Minibinder design against YizB

The target was YizB, a putative DNA-binding protein from Actinomycetes. Its binding site was a largely nonpolar surface formed by the long C-terminal helix and a helical stretch near the N-terminus.

Target sequence: MTAERDPWASQLRKGVLELAVLGLLADGPRYGSALVDELAGRPALAISPGTVYPLLARLAKGALVHTTWQESPVGPPRKYYALTDAGRTRLIDMAAAYRAVSHDLTDLLKDLPR

Starting binder, 65 residues in three helices: HEEGEERDERIAEALKQVARRLKKRFKSPAIREVVLEFLEAHADTLLPKKKARETARWLKRKLRQ

Structure prediction before any mutation:
Amino acid sequence: MTAERDPWASQLRKGVLELAVLGLLADGPRYGSALVDELAGRPALAISPGTVYPLLARLAKGALVHTTWQESPVGPPRKYYALTDAGRTRLIDMAAAYRAVSHDLTDLLKDLPR
Amino acid sequence: HEEGEERDERIAEALKQVARRLKKRFKSPAIREVVLEFLEAHADTLLPKKKARETARWLKRKLRQ
């Protein structure tokens, strides 16, 4: 089910998307196109470039990632993203909070009538 | 509809219960803000607009103290 067509799911997806992007950068820098490709391979996230690139710009403005341009001999230069120290701290905090919230809500709401 | 209102109250109470529990577990204001962000996103997703706003106001007061 895509969250992009459901206004209610849009807010939940936004928080999970930031966590996913920061998590993908934990193993090293990546091109923006690589992040989009990685996220597109995960159906629960149902992500378009129109969603990912504004998030990346916001993360860069907030100093959670930094960017460099890398020239390509076969195409236009590509923007390369990497976590800052603040970005790594944010990732750790978000992951801990996400695990705790998800665990507790799953337990408390599992018996809720539909 | 009464079934929908009862469901909404149970969801709001669950979010508040999680906030109380995780406030005890996480003392860092930075982590509490992330907890708040996730709980607010759940309220916006699961609850009608008015109830989500009421619940978010309560969550902010609880987690920012």
């Amino acid at each position: 089910m895509t969250a992009e067509r459901d206004p209610w799911a849009s807010q939940l997806r936004k928080g999970v998307l930031e966590l996913a992007v920061l998590g993908l950068l934990a193993d090293g820098p990546r091109y923006g196109s690589a992040l989009v490709d990685e996220l597109a391979g995960r159906p629960a996230l149902a992500i378009s470039p129109g969603t990912v690139y504004p998030l990346l710009a916001r993360l860069a403005k907030g100093a959670l990632v930094h960017t460099t341009w890398q020239e390509s001999p076969v195409g236009p230069p590509r923007k390369y993203y990497a976590l800052t120290d603040a970005g790594r701290t944010r990732l750790i905090d978000m992951a801990a909070a996400y695990r705790a919230v998800s665990h507790d809500l799953t337990d408390l709401l599992k018996d809720l009538p539909r | 509809h009464e079934e929908g209102e009862e469901r909404d109250e149970r969801i709001a109470e669950a979010l508040k219960q999680v906030a109380r529990r995780l406030k005890k577990r996480f003392k860092s204001p930075a982590i509490r803000e992330v907890v708040l962000e996730f709980l607010e996103a759940h309220a916006d997703t699961l609850l009608p607009k008015k109830k989500a706003r009421e619940t978010a106001r309560w969550l902010k007061r609880k987690l920012r103290q």

All structures and all gains or losses in binding described here came from computation, and none from experiment.

At the start, binder helix 1 ran along the target's C-terminal helix, with I11, A14, L15, V18 and L22 covering the stretch from target L112 back to A100. On binder helix 2, I31, V34, V35, F38, L39 and H42 lay against target residues from D93 to L105, and T45 reached target W8. Each candidate was made from, and compared with, the best design so far, called the template. All changes were in the binder, and target residues are marked as such.

1. With R10M, F26Y, E37K and F38L, predicted affinity was lower. In the template, F26 rested on target A96 and A100 and F38 on target Y98 and V101, while R10 and E37 made little or no contact. The candidate could not be placed reliably on the target. Altering either aromatic side chain may have loosened the fit.

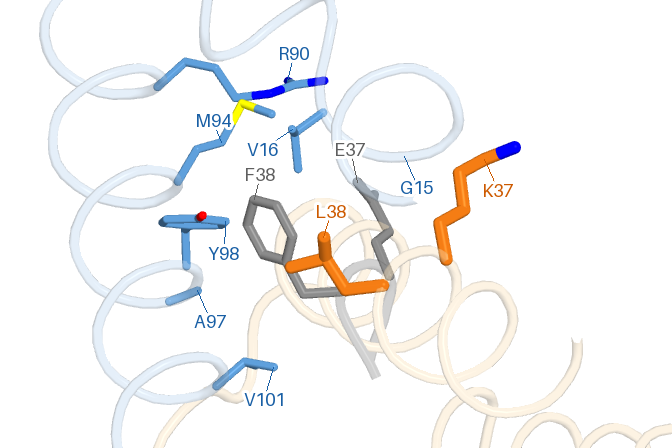
F38L and E37K near target M94, Y98 and V101, with old side chains in gray, new ones in orange and target residues in blue. Here and below, any dashes link polar atoms that lie close in one sampled model; a bond that most other predictions lack is treated as absent in the text.

2. The candidate carrying F38R, H42M and P48F was expected to be a much weaker binder. H42 had lain against target L105, and P48 had no regular partner. No dependable complex emerged, but a plausible cause was the charged arginine at position 38, where a nonpolar ring had covered target Y98 and V101.

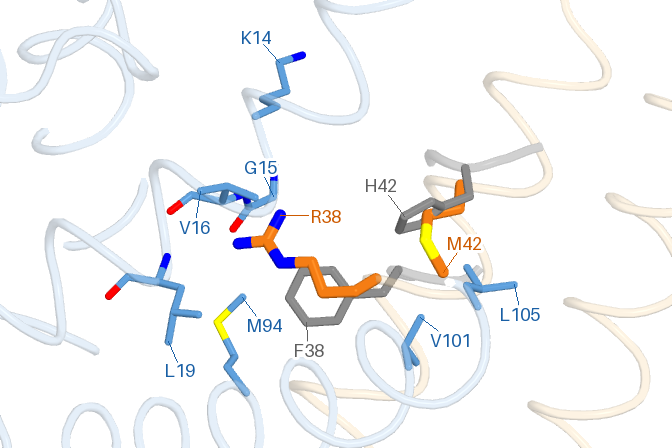
F38R and H42M, overlaid on the template's pose, near target V16, M94, V101 and L105.

3. I11K and T45F made the design less likely to bind, by the model. I11 had made a hydrophobic contact with target L112, and T45 had sat against target W8. Lysine may have suited the leucine poorly, or phenylalanine may have crowded the tryptophan. The binding mode was too uncertain to say which.

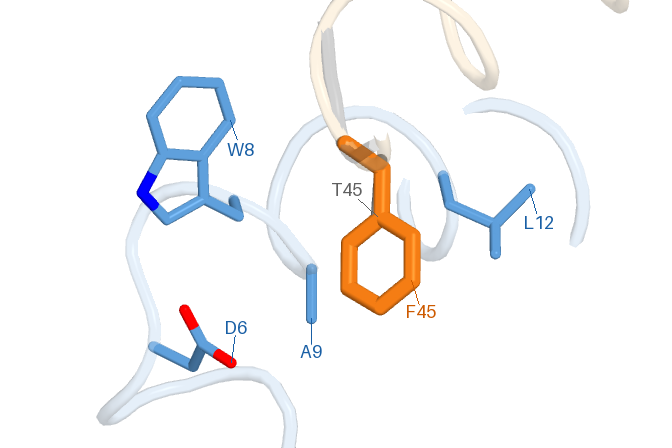
T45F, overlaid on the template's pose, beside target W8, A9 and L12.

4. V34L, E37D and E40I were expected to enhance affinity, and this candidate became the template. V34 had touched target M94, and the longer leucine kept that contact while also reaching target D93. Positions 37 and 40 had no consistent contact before or after. Fuller packing at 34 was the visible explanation, although the three changes were not tested separately.

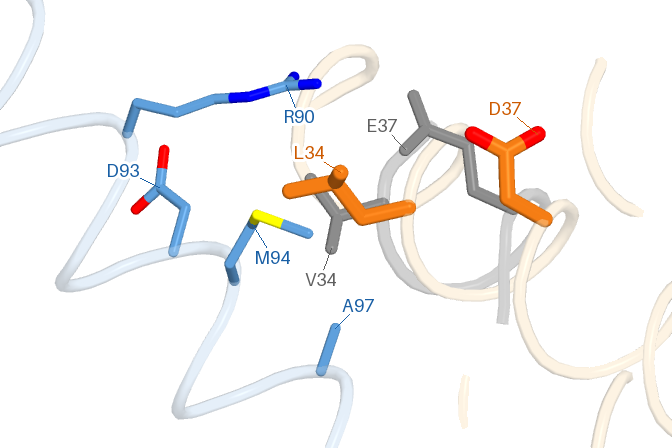
V34L and E37D with target R90, D93, M94 and A97.

5. Predicted affinity was higher with Q17E, D37M, H42E and D44A, and all four were carried forward. E17 settled against target L108 and A44 against target Q11, where their predecessors had only grazed. M37 brushed target M94, and E42 kept the contact with target L105. Nearby, F38 gained target M94, while F26 lost target A96. Several small packing gains may have added up.

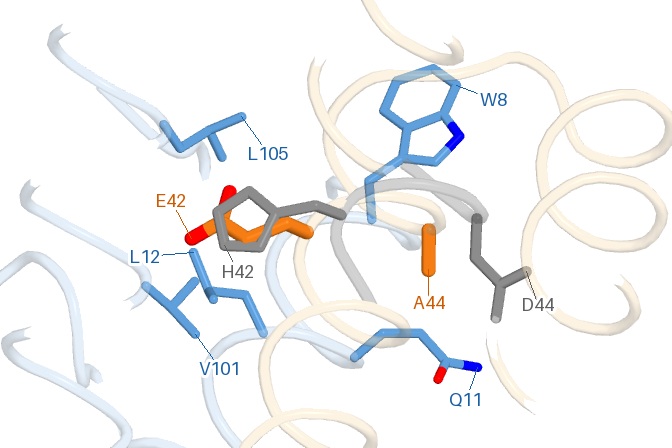
H42E and D44A with target W8, Q11, L12 and L105.

6. The combination of R10W, R21K, R25K and L34H was expected to reduce affinity sharply. W10 added target L109, K21 exchanged target L108 for a salt bridge with target D104, and K25 stayed marginal. H34 kept target M94 but met target E18 in place of D93. Elsewhere, A14, E17 and V35 lost target L109, L108 and A97, respectively, though F26 and I40 gained contacts. The lost packing and the more polar residue at 34 may have outweighed the additions.

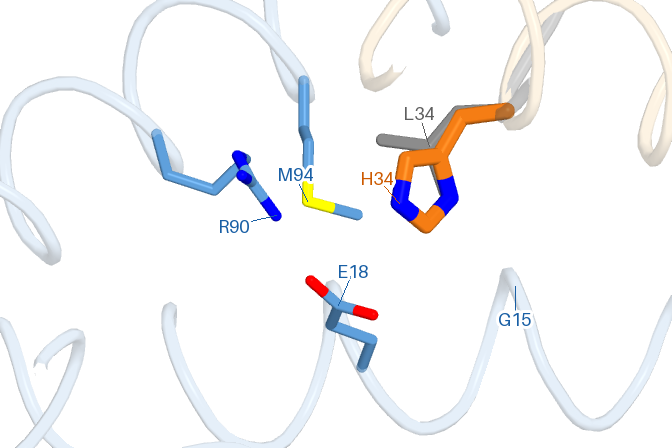
L34H near target G15, E18, R90 and M94, with the template overlaid on the candidate's pose.

7. With V18N and M37W, the design was far less likely to bind, by the model. V18 had sat in the middle of helix 1's contact face, against target D104 and L105, whereas M37 had only skimmed target M94. No clear binding mode was found. Burying a polar amide at 18 was probably costly, though the bulk of tryptophan could also have contributed.

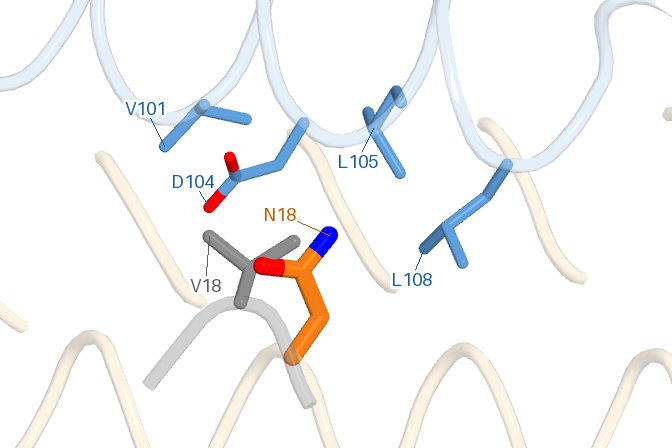
V18N among target V101, D104, L105 and L108.

8. R25K and F38D gave a much lower predicted affinity. F38 had filled a hollow lined by target G15, M94, A97, Y98 and V101, while R25 scarcely reached target A100. The candidate had no trustworthy placement. Since R25K was a conservative change at the rim, the likelier cause was the aspartate, which would leave the hollow underfilled and put a charge in nonpolar surroundings.

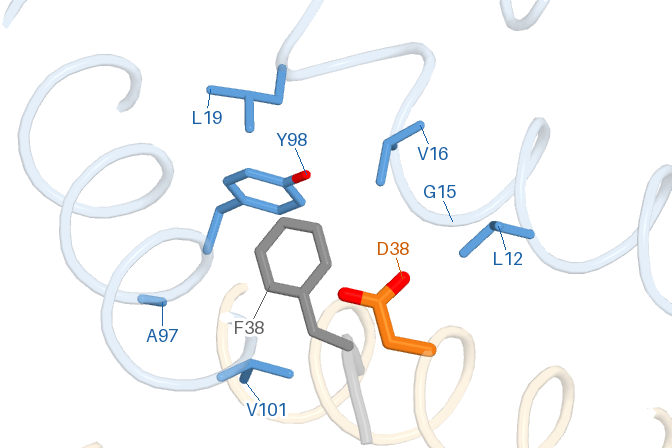
F38D among target G15, V16, L19, A97, Y98 and V101.

9. The candidate with R21W and L22I was expected to be a far weaker binder. R21 had leaned on target L108, and L22 on target A100 and V101. Tryptophan's bulk or isoleucine's branching near the backbone might have disturbed the close fit between helices, but the model offered no reliable structure to check this against.

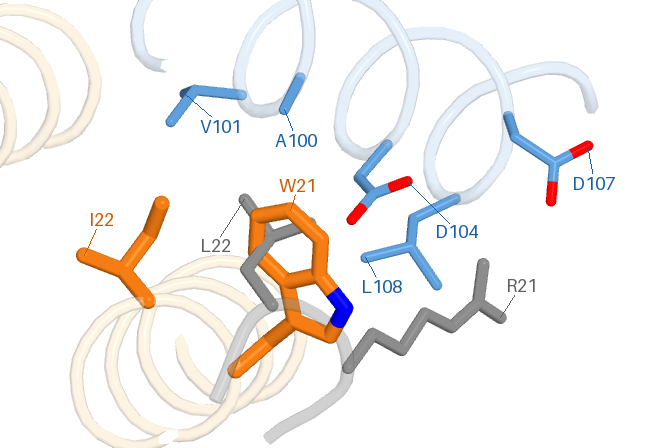
R21W and L22I opposite target A100, V101, D104 and L108.

10. E42F, A44D and T45E left predicted affinity about the same, and the template was kept. F42 added target L12 and V101 to the existing contact with target L105, while D44 drew back from target Q11. T45 had touched target W8 and hydrogen-bonded to its backbone; E45 instead bonded to target S10 and lay against target L12. Either gains and losses cancelled, or this end of helix 2 was fairly tolerant.

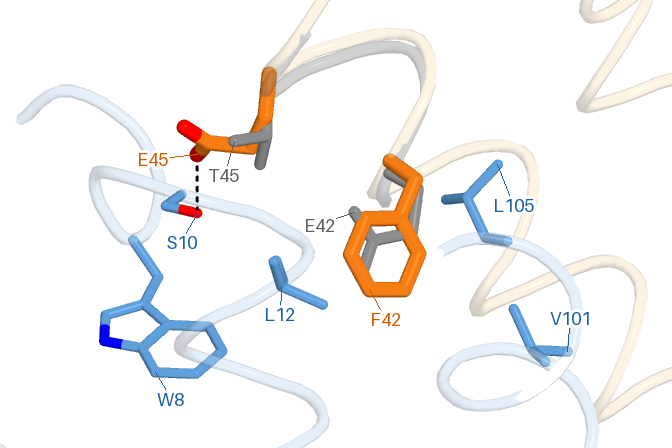
E42F and T45E with target W8, S10, L12, V101 and L105.

11. Together, I11W, L39K and A44S were expected to reduce affinity greatly. I11 had contacted target L112, L39 target V101, and A44 target Q11. The candidate's position on the target was unresolved. A lysine facing the nonpolar valine was one likely liability, and the much larger side chain at 11 was another.

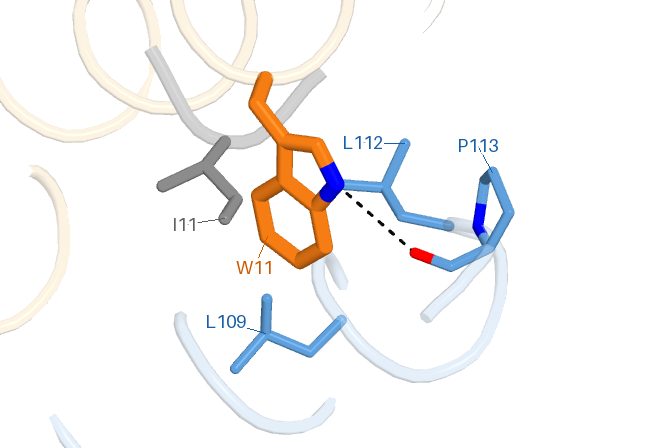
I11W beside target L109, L112 and P113.

12. Predicted affinity was much lower with L39E and T45L. The model settled on no convincing complex. Leucine at 45 has no hydroxyl to offer the backbone of target W8, and glutamate at 39 would bring a charge up to target V101. Taken with candidate 11, this suggested that position 39 tolerated neither charge, although neither was tested alone.

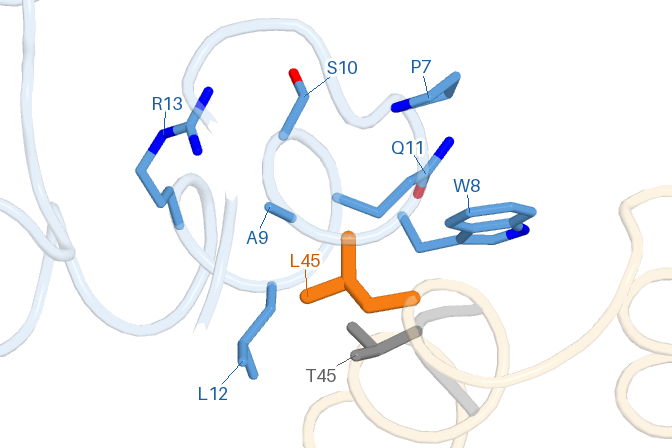
T45L, overlaid on the template's pose, near target W8, S10, Q11 and L12.

13. R7D, L34H, F38T and T45Y produced a candidate that was less likely to bind, by the model. D7 stayed on target L112 but lost arginine's hydrogen bond to the backbone of target P113. T38 retained target Y98 and V101 without reaching target G15, M94 or A97, and Y45 found no lasting partner. H34 hydrogen-bonded to target E18 and R21 formed a salt bridge with target D104, but these polar gains apparently did not cover the losses.

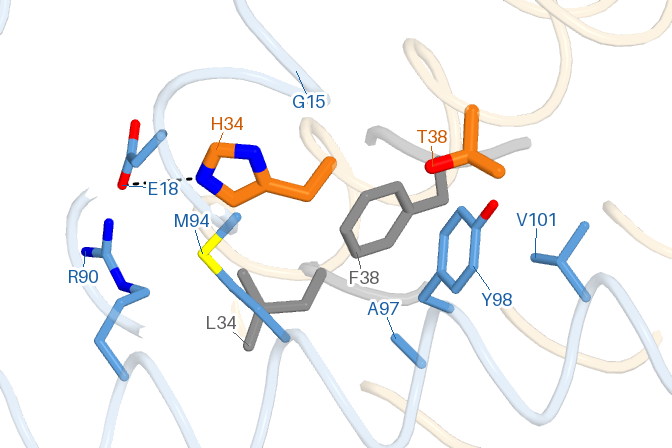
F38T and L34H with target G15, E18, M94, Y98 and V101.

14. With A14R and L34Y, the design was expected to be a much weaker binder. A14 had nestled against target L108 and L109; arginine gave up the latter and formed a salt bridge with target D107. Y34 left target D93 and extended to target G15, L19 and Y98. The binder shifted on the site, with R10 losing target L112 and L15 moving from target L105 to L108. The larger side chains seemed to have pushed the helices out of register.

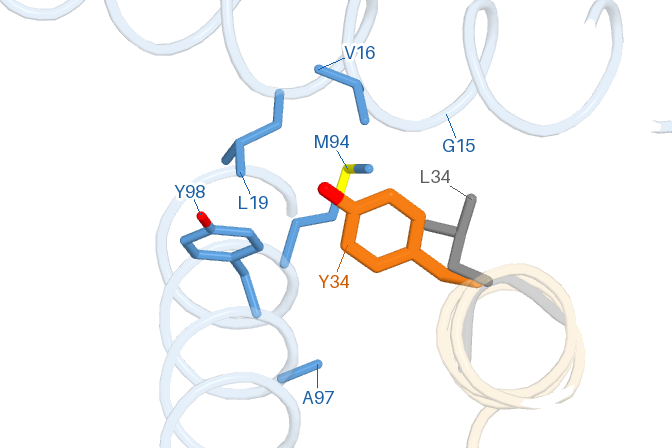
L34Y near target G15, L19, M94 and Y98, with the template overlaid on the candidate's pose.

15. With I31M and K49E, the design was expected to be a stronger binder, and it became the template. M31 lay on target D93 as isoleucine had. E49, on helix 3, came close to the like charge of target D6, so the direct contacts did not explain the gain. The benefit may have been indirect: F38 now reached target V16 and L19, and I40 met target L12, although A44 lost target Q11 and T45 no longer rested on target W8.

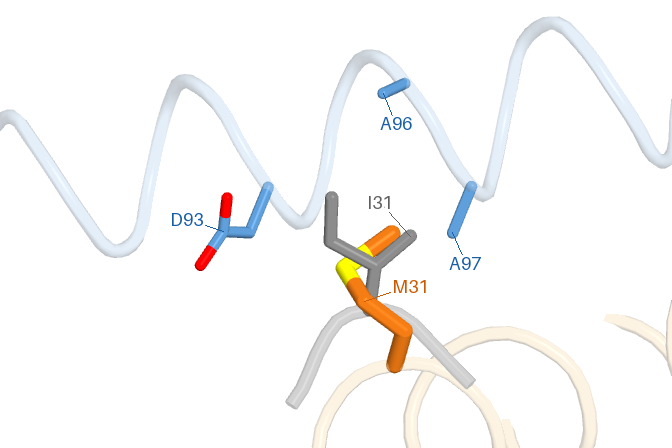
I31M beside target D93, A96 and A97.

16. A14Q, L22V and E49Q made the candidate far less likely to bind, by the model. A14 had fitted against target L108 and L109, and L22 against target A100 and V101. With no well-defined complex, crowding at 14 and shorter reach at 22 remained conjectures. Removing the negative charge near target D6 did not rescue the combination.

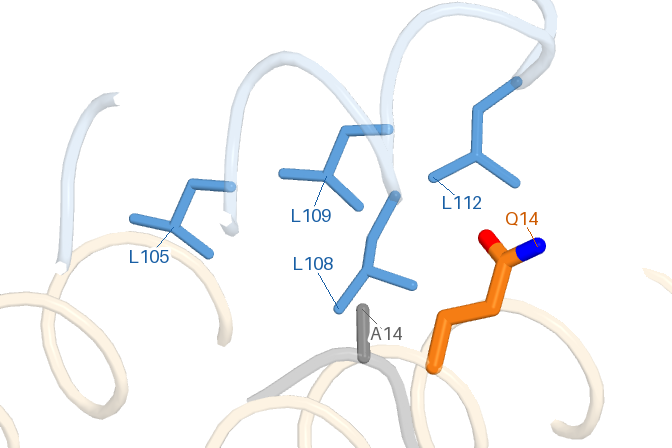
A14Q among target L105, L108, L109 and L112.

17. I40V, E49M and R53Y were expected to have little effect on affinity and were not carried forward. V40 lost target L12 and only grazed target W8, while A41 picked up the leucine contact. Y53 lay on target W8 as arginine had, and A44 lost target A9. M49 removed the like-charge pairing with target D6 without a net gain, hinting that this repulsion was minor.

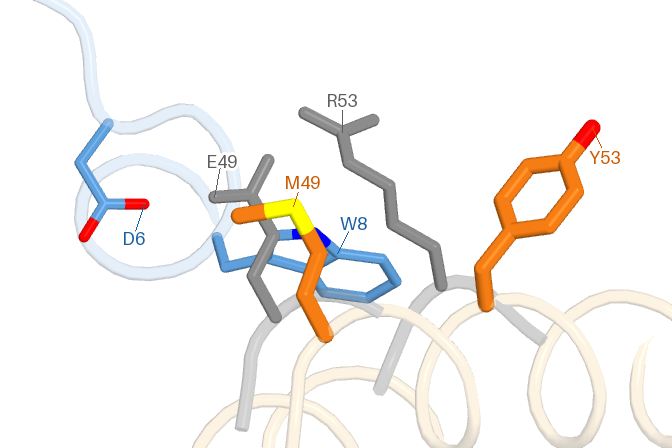
E49M and R53Y near target D6 and W8.

18. For V18L and E49P, predicted affinity was lower. L18 added target V101 to the valine's contacts, but A14 and R21 both lost target L108, as though the larger side chain had propped helix 1 away. P49 had no regular contact, and A52 lost target W8, perhaps because proline altered the start of helix 3.

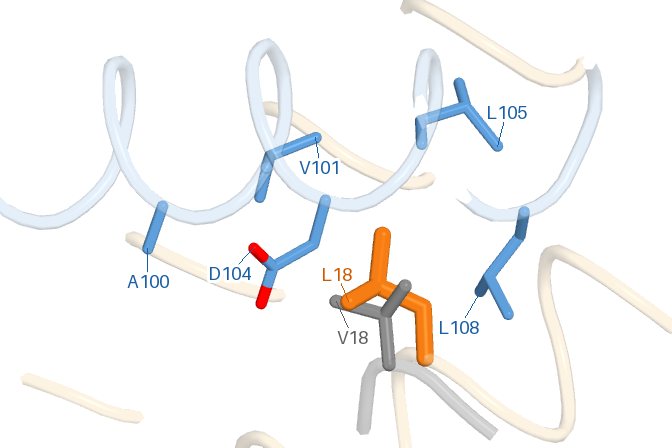
V18L among target V101, D104, L105 and L108.

The best design overall was candidate 15, whose predicted affinity was much higher than that of the starting binder and whose interface was modelled with confidence. It differed from the start by Q17E, I31M, V34L, E37M, E40I, H42E, D44A and K49E.

Final sequence: HEEGEERDERIAEALKEVARRLKKRFKSPAMRELVLMFLIAEAATLLPEKKARETARWLKRKLRQ

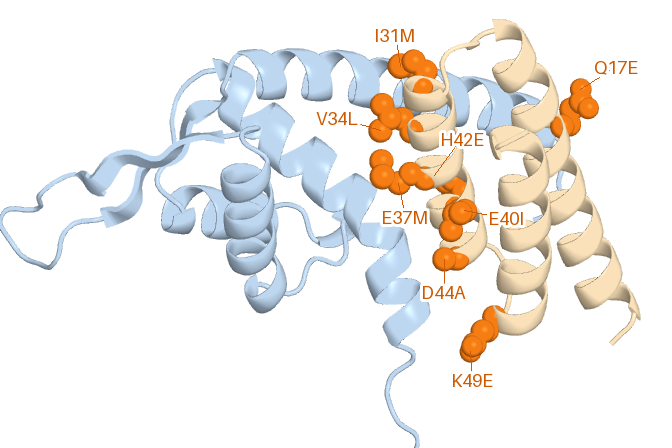
The final complex, with the target in pale blue, the binder in pale orange and side chains that differ from the start as orange spheres.

The predictions favored a continuous hydrophobic face across binder helices 1 and 2, though grouped changes make each single-position preference an inference. Its centre was F38, lodged among target V16, L19, M94, A97, Y98 and V101; every candidate that replaced this ring had lower predicted affinity. Around it, the favored residues were leucine at 34 against target D93 and M94, leucine at 39 against target V101, and methionine at 31 against target D93. On helix 1, size appeared to matter as well as hydrophobicity: isoleucine at 11, a small alanine at 14, valine at 18 and leucine at 22 matched the target's C-terminal stretch. Positions 40, 42, 44, 45, 49 and 53, mostly near the target's N-terminal segment, accepted more varied chemistry.

The predictions argued against charge at 38 or 39, a polar residue at 18, histidine or tyrosine at 34, and long side chains at 14. They also argued against trading nonpolar packing for salt bridges to target D104 or D107, which never came with higher predicted affinity.